The target is a bacterial mRNA interferase.

Target sequence: MPKATRGEIWAVEFDPAVGAEIRKVRPAVVMNARNVGRLPLCIVVPLTDWKPIFADCIWFTEIAPTLENGLTKLSGADAFQVKSFSENRLKQRLGRLADAEVTSIAAAIALCVGHR

Starting minibinder sequence: SKQARLQRKGFEENREKLQPVLDVVRDNPEISSVELFAVLQEADAAQDFEDDDEMVSFNQGLFYIQAEHS

In silico complex, binder last:
């Protein structure tokens, strides 16, 4: 059974990193599709503090804090920074996004990877 | 469109920094969408942006190159 499911938000350890890759422990959304892959890996999109300039960025999704998602401030999901790595980097479950937000983030990933 | 305009603006503002990406695409005309995405992420990771305005402008330029290649 996977450690985390699609739409969950976890505190994720991004170190060790190479170059200017995202570092430290940051909140991220698990984007794994159900039944994809048998290895203990996860696909995540990191969250950062929302900035007004992100409103014009099609690779960002705005995420408001809710009791269910466990966030404390307005955040942006940066789909351009999508990563795949060991599920062992998932340290603490913070909550879960609404399905509509997960769908928006998936669409942003598709745009980033050139999917039509 | 607004997106196309923002991407073109980002490209023009970052021409010199984006040249290595243009060189890779020029030298690898059969590059796949997955390979190009990896090139774009690597170019972004190599930057030391002062602020989010610079990051967004550069990222728009990366997406301009992606759109022109497709």
């Amino acid at each position: 059974m996977p450690k985390a499911t699609r739409g969950e938000i976890w505190a994720v350890e991004f170190d060790p990193a190479v170059g200017a890759e995202i570092r430290k422990v940051r909140p991220a959304v698990v984007m794994n599709a159900r039944n994809v892959g048998r290895l203990p890996l996860c696909i995540v999109v990191p969250l950062t503090d929302w900035k007004p300039i992100f409103a014009d960025c099609i690779w960002f999704t705005e995420i408001a804090p809710t009791l269910e998602n466990g966030l404390t401030k307005l955040s942006g999901a940066d789909a351009f920074q999508v990563k795949s790595f060991s599920e062992n980097r998932l340290k603490q479950r913070l909550g879960r996004l609404a399905d509509a937000e997960v769908t928006s983030i998936a669409a942003a990933i598709a745009l980033c990877v050139g999917h039509r | 469109s607004k997106q196309a305009r923002l991407q073109r603006k980002g490209f023009e503002e970052n021409r010199e920094k984006l040249q290595p990406v243009l060189d890779v695409v020029r030298d690898n005309p059969e590059i796949s969408s997955v390979e190009l995405f990896a090139v774009l992420q690597e170019a972004d990771a190599a930057q030391d942006f002062e602020d989010d305005d610079e990051m967004v402008s550069f990222n728009q330029g990366l997406f301009y190159i992606q759109a022109e290649h497709s």

All structures here are predicted, and every change in binding is a computed judgment of them rather than a measurement.

## Design 1: position 41

The starting sequence serves as the current lead, and the first substitution is Q to M at position 41, in helix 2. The glutamine rests against target F80 and hydrogen-bonds to the backbone of F80 and V82. The result is a large predicted loss, with no reliable placement on the target. Methionine has similar reach, but probably cannot stand in for the hydrogen-bonding amide.

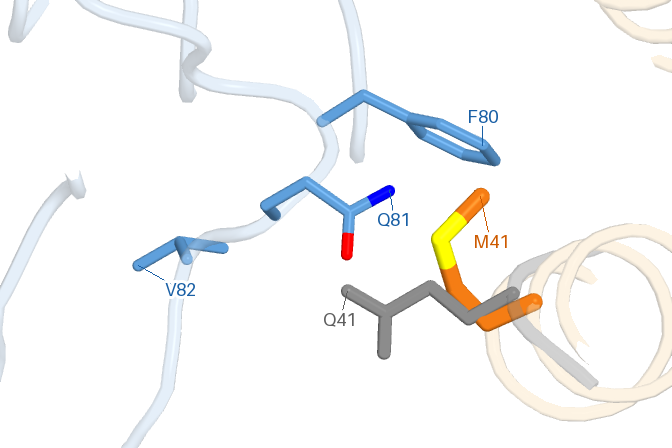
Q to M at position 41 is overlaid on the lead's pose, with the old side chain gray, the new one orange and target F80, Q81 and V82 blue. The close-ups each come from a single predicted structure, whose polar contacts are dashed; the text counts only contacts that most of the models share.

## Design 2: position 6

In helix 1, L to Y at position 6 replaces a leucine that lies against target D56. This is computed to be strongly unfavorable. The modelled complex is too uncertain to read contacts from, though the larger, stiffer ring may not fit.

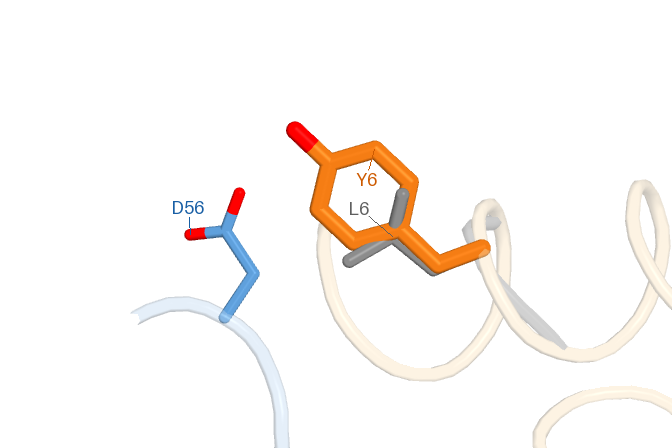
L to Y at position 6 is overlaid on the lead's pose beside target D56.

## Design 3: positions 37 and 44

Helix 2 takes F to Q at position 37 and D to H at position 44. The phenylalanine nestles among target F80, V82, C112 and V113, while the aspartate touches target F80 and hydrogen-bonds to Q81. The design is predicted to bind much worse, and no trustworthy pose emerges. A polar amide seems ill suited to that hydrophobic patch, but either substitution could be responsible.

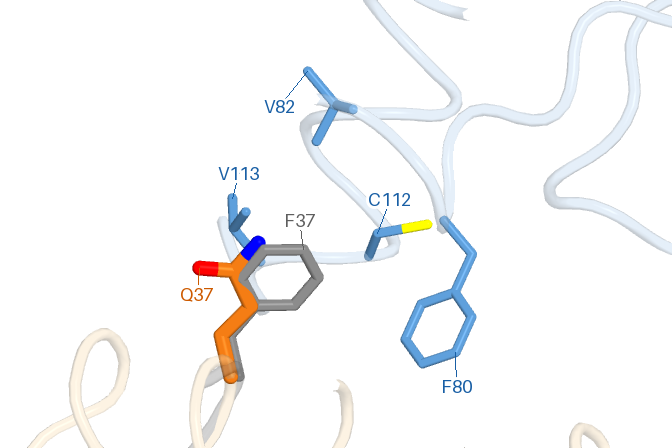
F to Q at position 37 is overlaid on the lead's pose among target F80, V82, C112 and V113.

## Design 4: positions 37 and 60

F to I at position 37, on the same patch, is paired with Q to F at position 60, where the helix 3 glutamine leans on target W59. A large predicted loss follows, leaving the binder's placement uncertain. Both new residues are hydrophobic, which suggests that hydrophobicity alone is insufficient.

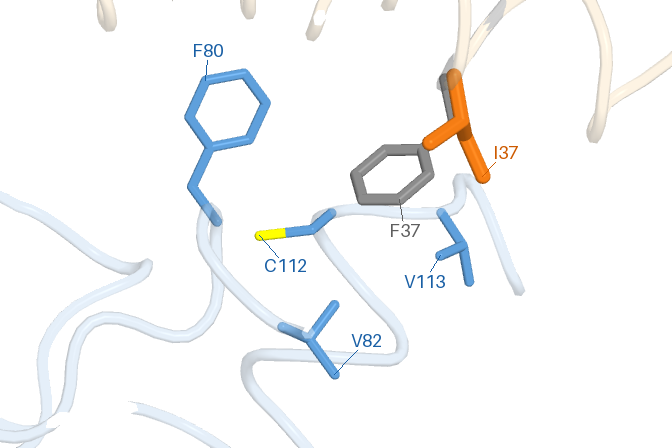
F to I at position 37 is superimposed on the lead's pose with target F80, V82, C112 and V113.

## Design 5: position 3

Q to F at position 3 alters a helix 1 residue in contact with target I58. The substitution is computed to be highly unfavorable. A ring beside an isoleucine looks reasonable, and without a dependable pose the contacts offer no explanation.

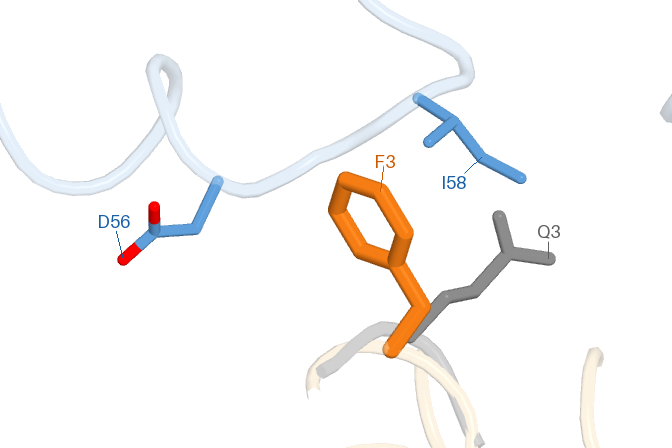
Q to F at position 3 is overlaid on the lead's pose near target D56 and I58.

## Design 6: position 37

F to I at position 37 now comes alone, removing the ring that meets target F80, V82, C112 and V113. Predicted binding is far worse, again without a credible pose. This substitution is thus enough for a loss like that of design 4, and the effect of phenylalanine at position 60 stays unknown. Short, branched isoleucine probably cannot span the patch.

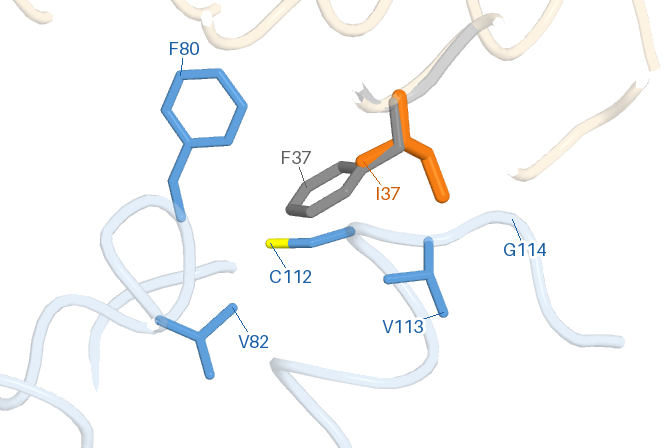
F to I at position 37 is overlaid on the lead's pose with target F80, V82, C112, V113 and G114.

## Design 7: position 52

In helix 3, D to L at position 52 replaces an aspartate that forms a salt bridge with target K51 and touches F54. The predicted loss is large, and no bound arrangement can be trusted. Leucine cannot pair with the lysine's charge, a likely cause.

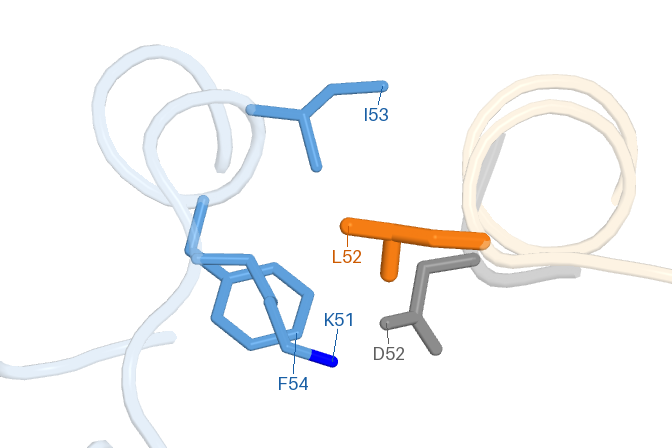
D to L at position 52 is overlaid on the lead's pose near target K51, I53 and F54.

## Design 8: position 53

Next along helix 3, D to E at position 53 lengthens a side chain that contacts the target's I53. This is computed to be favorable, and the design becomes the current lead. Glutamate touches the same residue, so the contacts do not explain the gain. Its greater tendency to form helices may help.

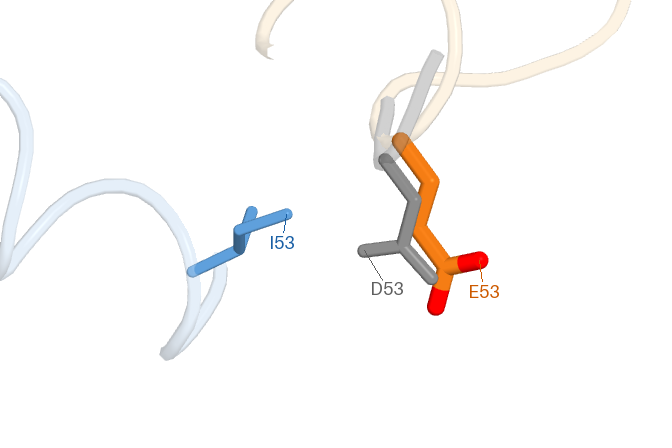
D to E at position 53 is shown beside target I53.

## Design 9: position 44

D to T at position 44 exchanges the helix 2 aspartate that touches target F80 and hydrogen-bonds to Q81. The design is predicted to bind better and becomes the current lead, retaining binder E53. Threonine keeps the F80 contact without the hydrogen bond. Elsewhere, binder Q60 gains a hydrogen bond to the backbone of target D56, and binder F63 reaches target I58, so the benefit may come from a small settling of the interface.

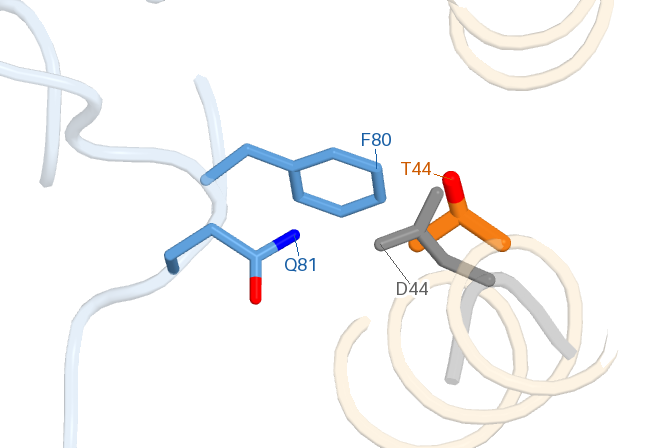
D to T at position 44 is shown with target F80 and Q81.

## Design 10: positions 40 and 59

L to M at position 40, in helix 2, accompanies N to R at position 59, in helix 3. Both old residues touch target F80, and the asparagine also meets target W59. The pair brings a predicted gain, and both substitutions enter the current lead.

Those contacts persist, and arginine adds a salt bridge to target D78. Binder V56 now reaches target W59, while binder M55 leaves target F54. The charge pair or methionine's flexible fit could contribute, but this design cannot separate them.

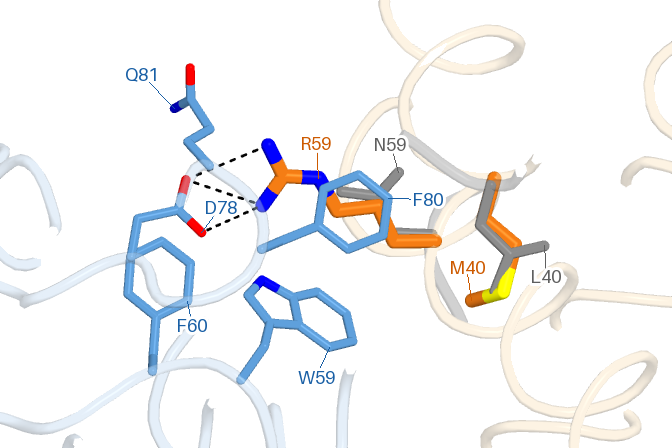
N to R at position 59 and L to M at position 40 appear with target W59, F60, D78, F80 and Q81.

## Design 11: position 41

Q to V at position 41 removes the glutamine that hydrogen-bonds to the backbone of target F80 and V82. The design is predicted to bind worse. Valine still touches F80 but makes neither bond, and binder F37 loses contact with target V82, although binder Q66 gains a hydrogen bond to the backbone of target L111. As with methionine, the missing amide is the likely problem.

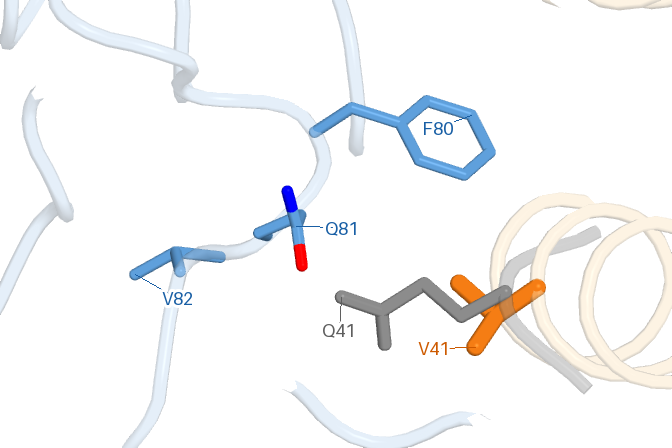
Q to V at position 41 is shown with target F80, Q81 and V82.

## Design 12: position 33

S to Y at position 33 enlarges a helix 2 residue lying against target G114. Computed binding is about the same, and the current lead stands. Tyrosine touches only that glycine, so its ring apparently finds little extra surface to use.

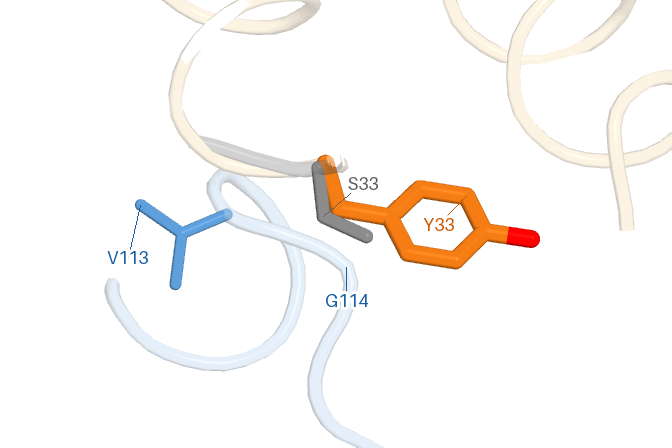
S to Y at position 33 is shown near target V113 and G114.

## Design 13: positions 40 and 63

This design combines M to T at position 40 with F to T at position 63. The methionine contacts target F80, and the helix 3 phenylalanine sits among target I58, W59, F80 and C112. Together they are computed to be strongly unfavorable.

Binder T40 only grazes F80, and T63 scarcely reaches I58 and W59. Binder Q41 also loses its bond to target V82, and binder V56 its contact with target W59. The smaller side chains probably leave the hydrophobic center underfilled, though their individual shares are unknown.

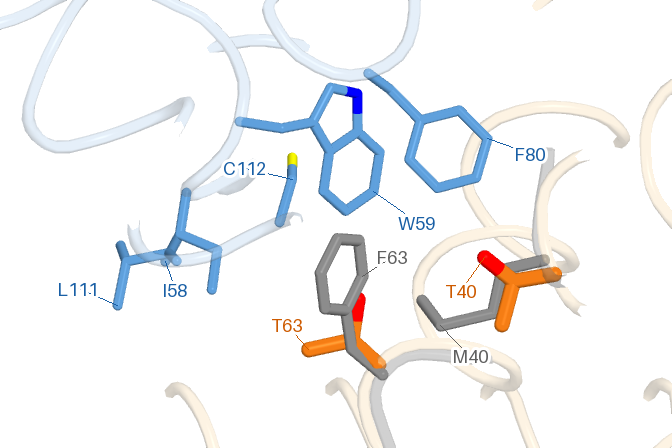
F to T at position 63 and M to T at position 40 appear with target I58, W59, F80, L111 and C112.

## Design 14: positions 33 and 63

S to K at position 33, beside target G114, joins F to Y at position 63, whose ring meets target I58, W59, F80 and C112. The outcome is a large predicted loss.

Both new residues keep those contacts and add hydrogen bonds to the target backbone, lysine at G114 and tyrosine at C112. However, binder Q66 loses its own bond to C112, and binder Q3 leaves target I58. The hydroxyl may displace Q66 or be costly to bury, but the lysine cannot be ruled out. New hydrogen bonds do not guarantee a predicted gain.

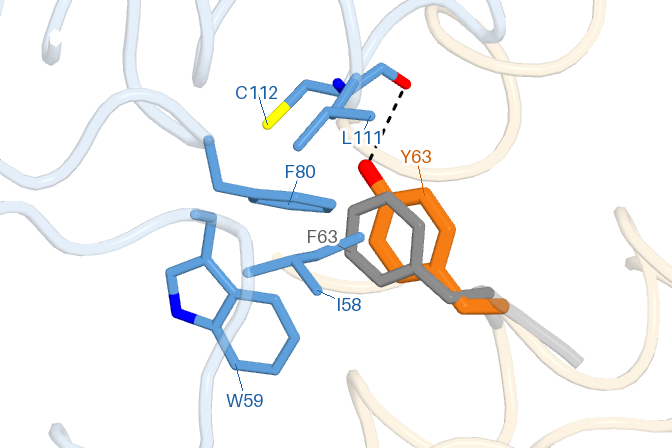
F to Y at position 63 is shown among target I58, W59, F80, L111 and C112.

## Design 15: position 59

R to Q at position 59 replaces the arginine that lies on target W59 and F80 and pairs with D78. Predicted binding hardly changes, so the current lead keeps arginine. Glutamine touches both rings and hydrogen-bonds to W59, while binder F63 loses contact with target I58. The salt bridge appears replaceable, perhaps because the new bond compensates.

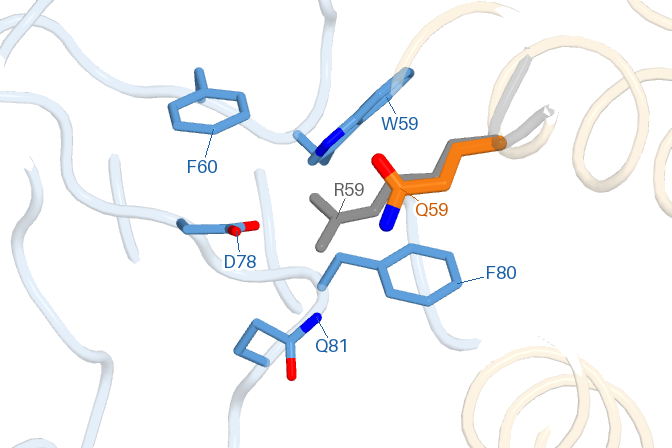
R to Q at position 59 is shown with target W59, F60, D78, F80 and Q81.

## Design 16: positions 44 and 60

T to D at position 44 comes with Q to Y at position 60. The threonine touches target F80, while the glutamine contacts target W59 and hydrogen-bonds to the backbone of D56. The pair is computed to be roughly neutral and is not kept.

The new residues preserve these interactions. Binder M55 regains target F54, but binder L6 and F63 lose target D56 and I58, respectively. Given design 9, tyrosine might be offsetting a cost of restoring aspartate.

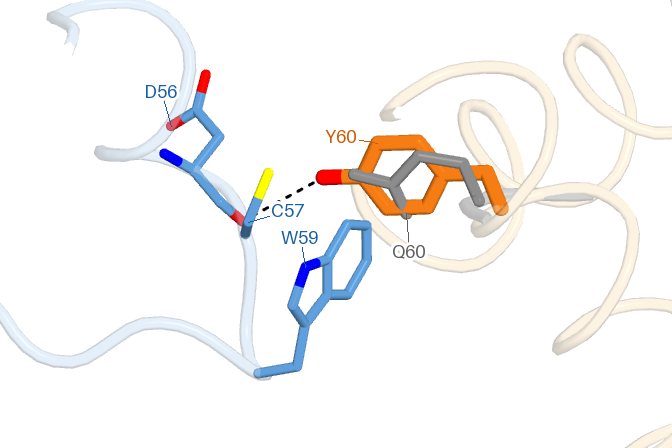
Q to Y at position 60 is shown with target D56, C57 and W59.

## Design 17: position 50

E to D at position 50 shortens a loop residue with no consistent target contact. Predicted binding is essentially unchanged, and the current lead remains. Aspartate also finds no lasting partner and carries the same charge, which probably explains the indifference.

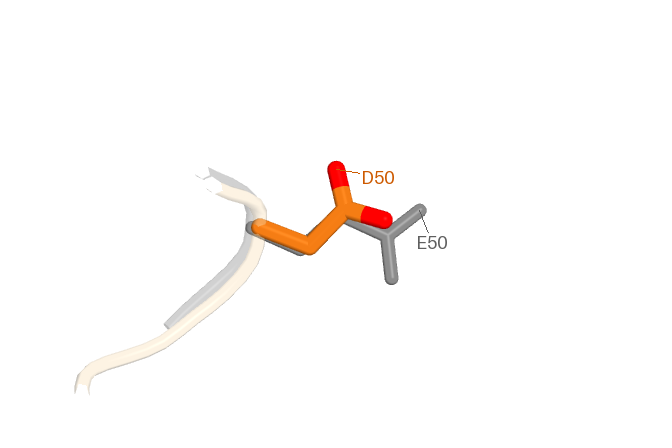
E to D at position 50 is shown with no target residue close enough to draw.

## Design 18: positions 7 and 67

Q to M at position 7 changes a helix 1 residue that just brushes target I58, and A to D at position 67 changes a helix 3 residue with no regular target partner. The design is predicted to bind about equally well and is not carried forward.

Methionine settles against I58, aspartate forms a salt bridge with target R116, and binder Q66 hydrogen-bonds to that arginine too. These additions may count for little because they lie at the rim, where water competes for polar groups.

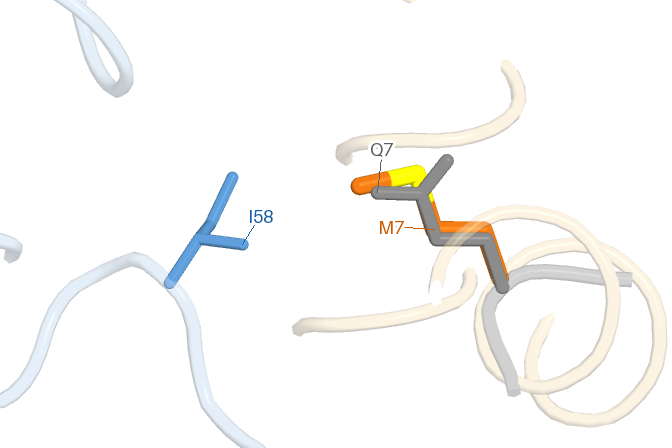
Q to M at position 7 is shown beside target I58.

## The resulting lead

Design 10 is the best overall and is predicted to bind far better than the start. It carries L to M at position 40, D to T at position 44, D to E at position 53 and N to R at position 59.

Final sequence: SKQARLQRKGFEENREKLQPVLDVVRDNPEISSVELFAVMQEATAAQDFEDDEEMVSFRQGLFYIQAEHS

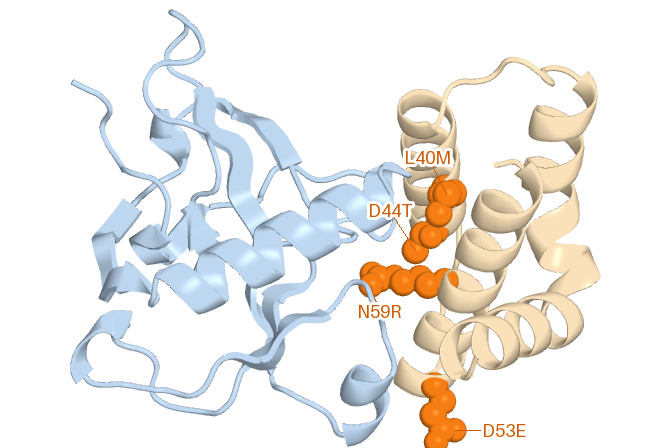
The whole final complex shows the target in pale blue and the binder in pale orange, with side chains that differ from the start as orange spheres.

## What this target wants

The predictions favor a binder that covers the hydrophobic surface around target W59, F80, V82 and C112, using phenylalanine at binder positions 37 and 63 and a sizable nonpolar residue such as methionine at 40. The case for F37 is the clearest, since positions 40 and 63 change only in pairs. They also favor glutamine at 41 to bond with the target backbone, aspartate at 52 opposite target K51, and the existing Q3 and L6 in helix 1.

Around this center, the predictions prefer glutamate at binder position 53 and threonine at 44, and accept either arginine or glutamine at 59. They argue against hydrophobic replacements at 41 or 52, aromatic rings at 3 or 6, giving up the ring at 37, shrinking 40 and 63 together, and combining lysine at 33 with tyrosine at 63.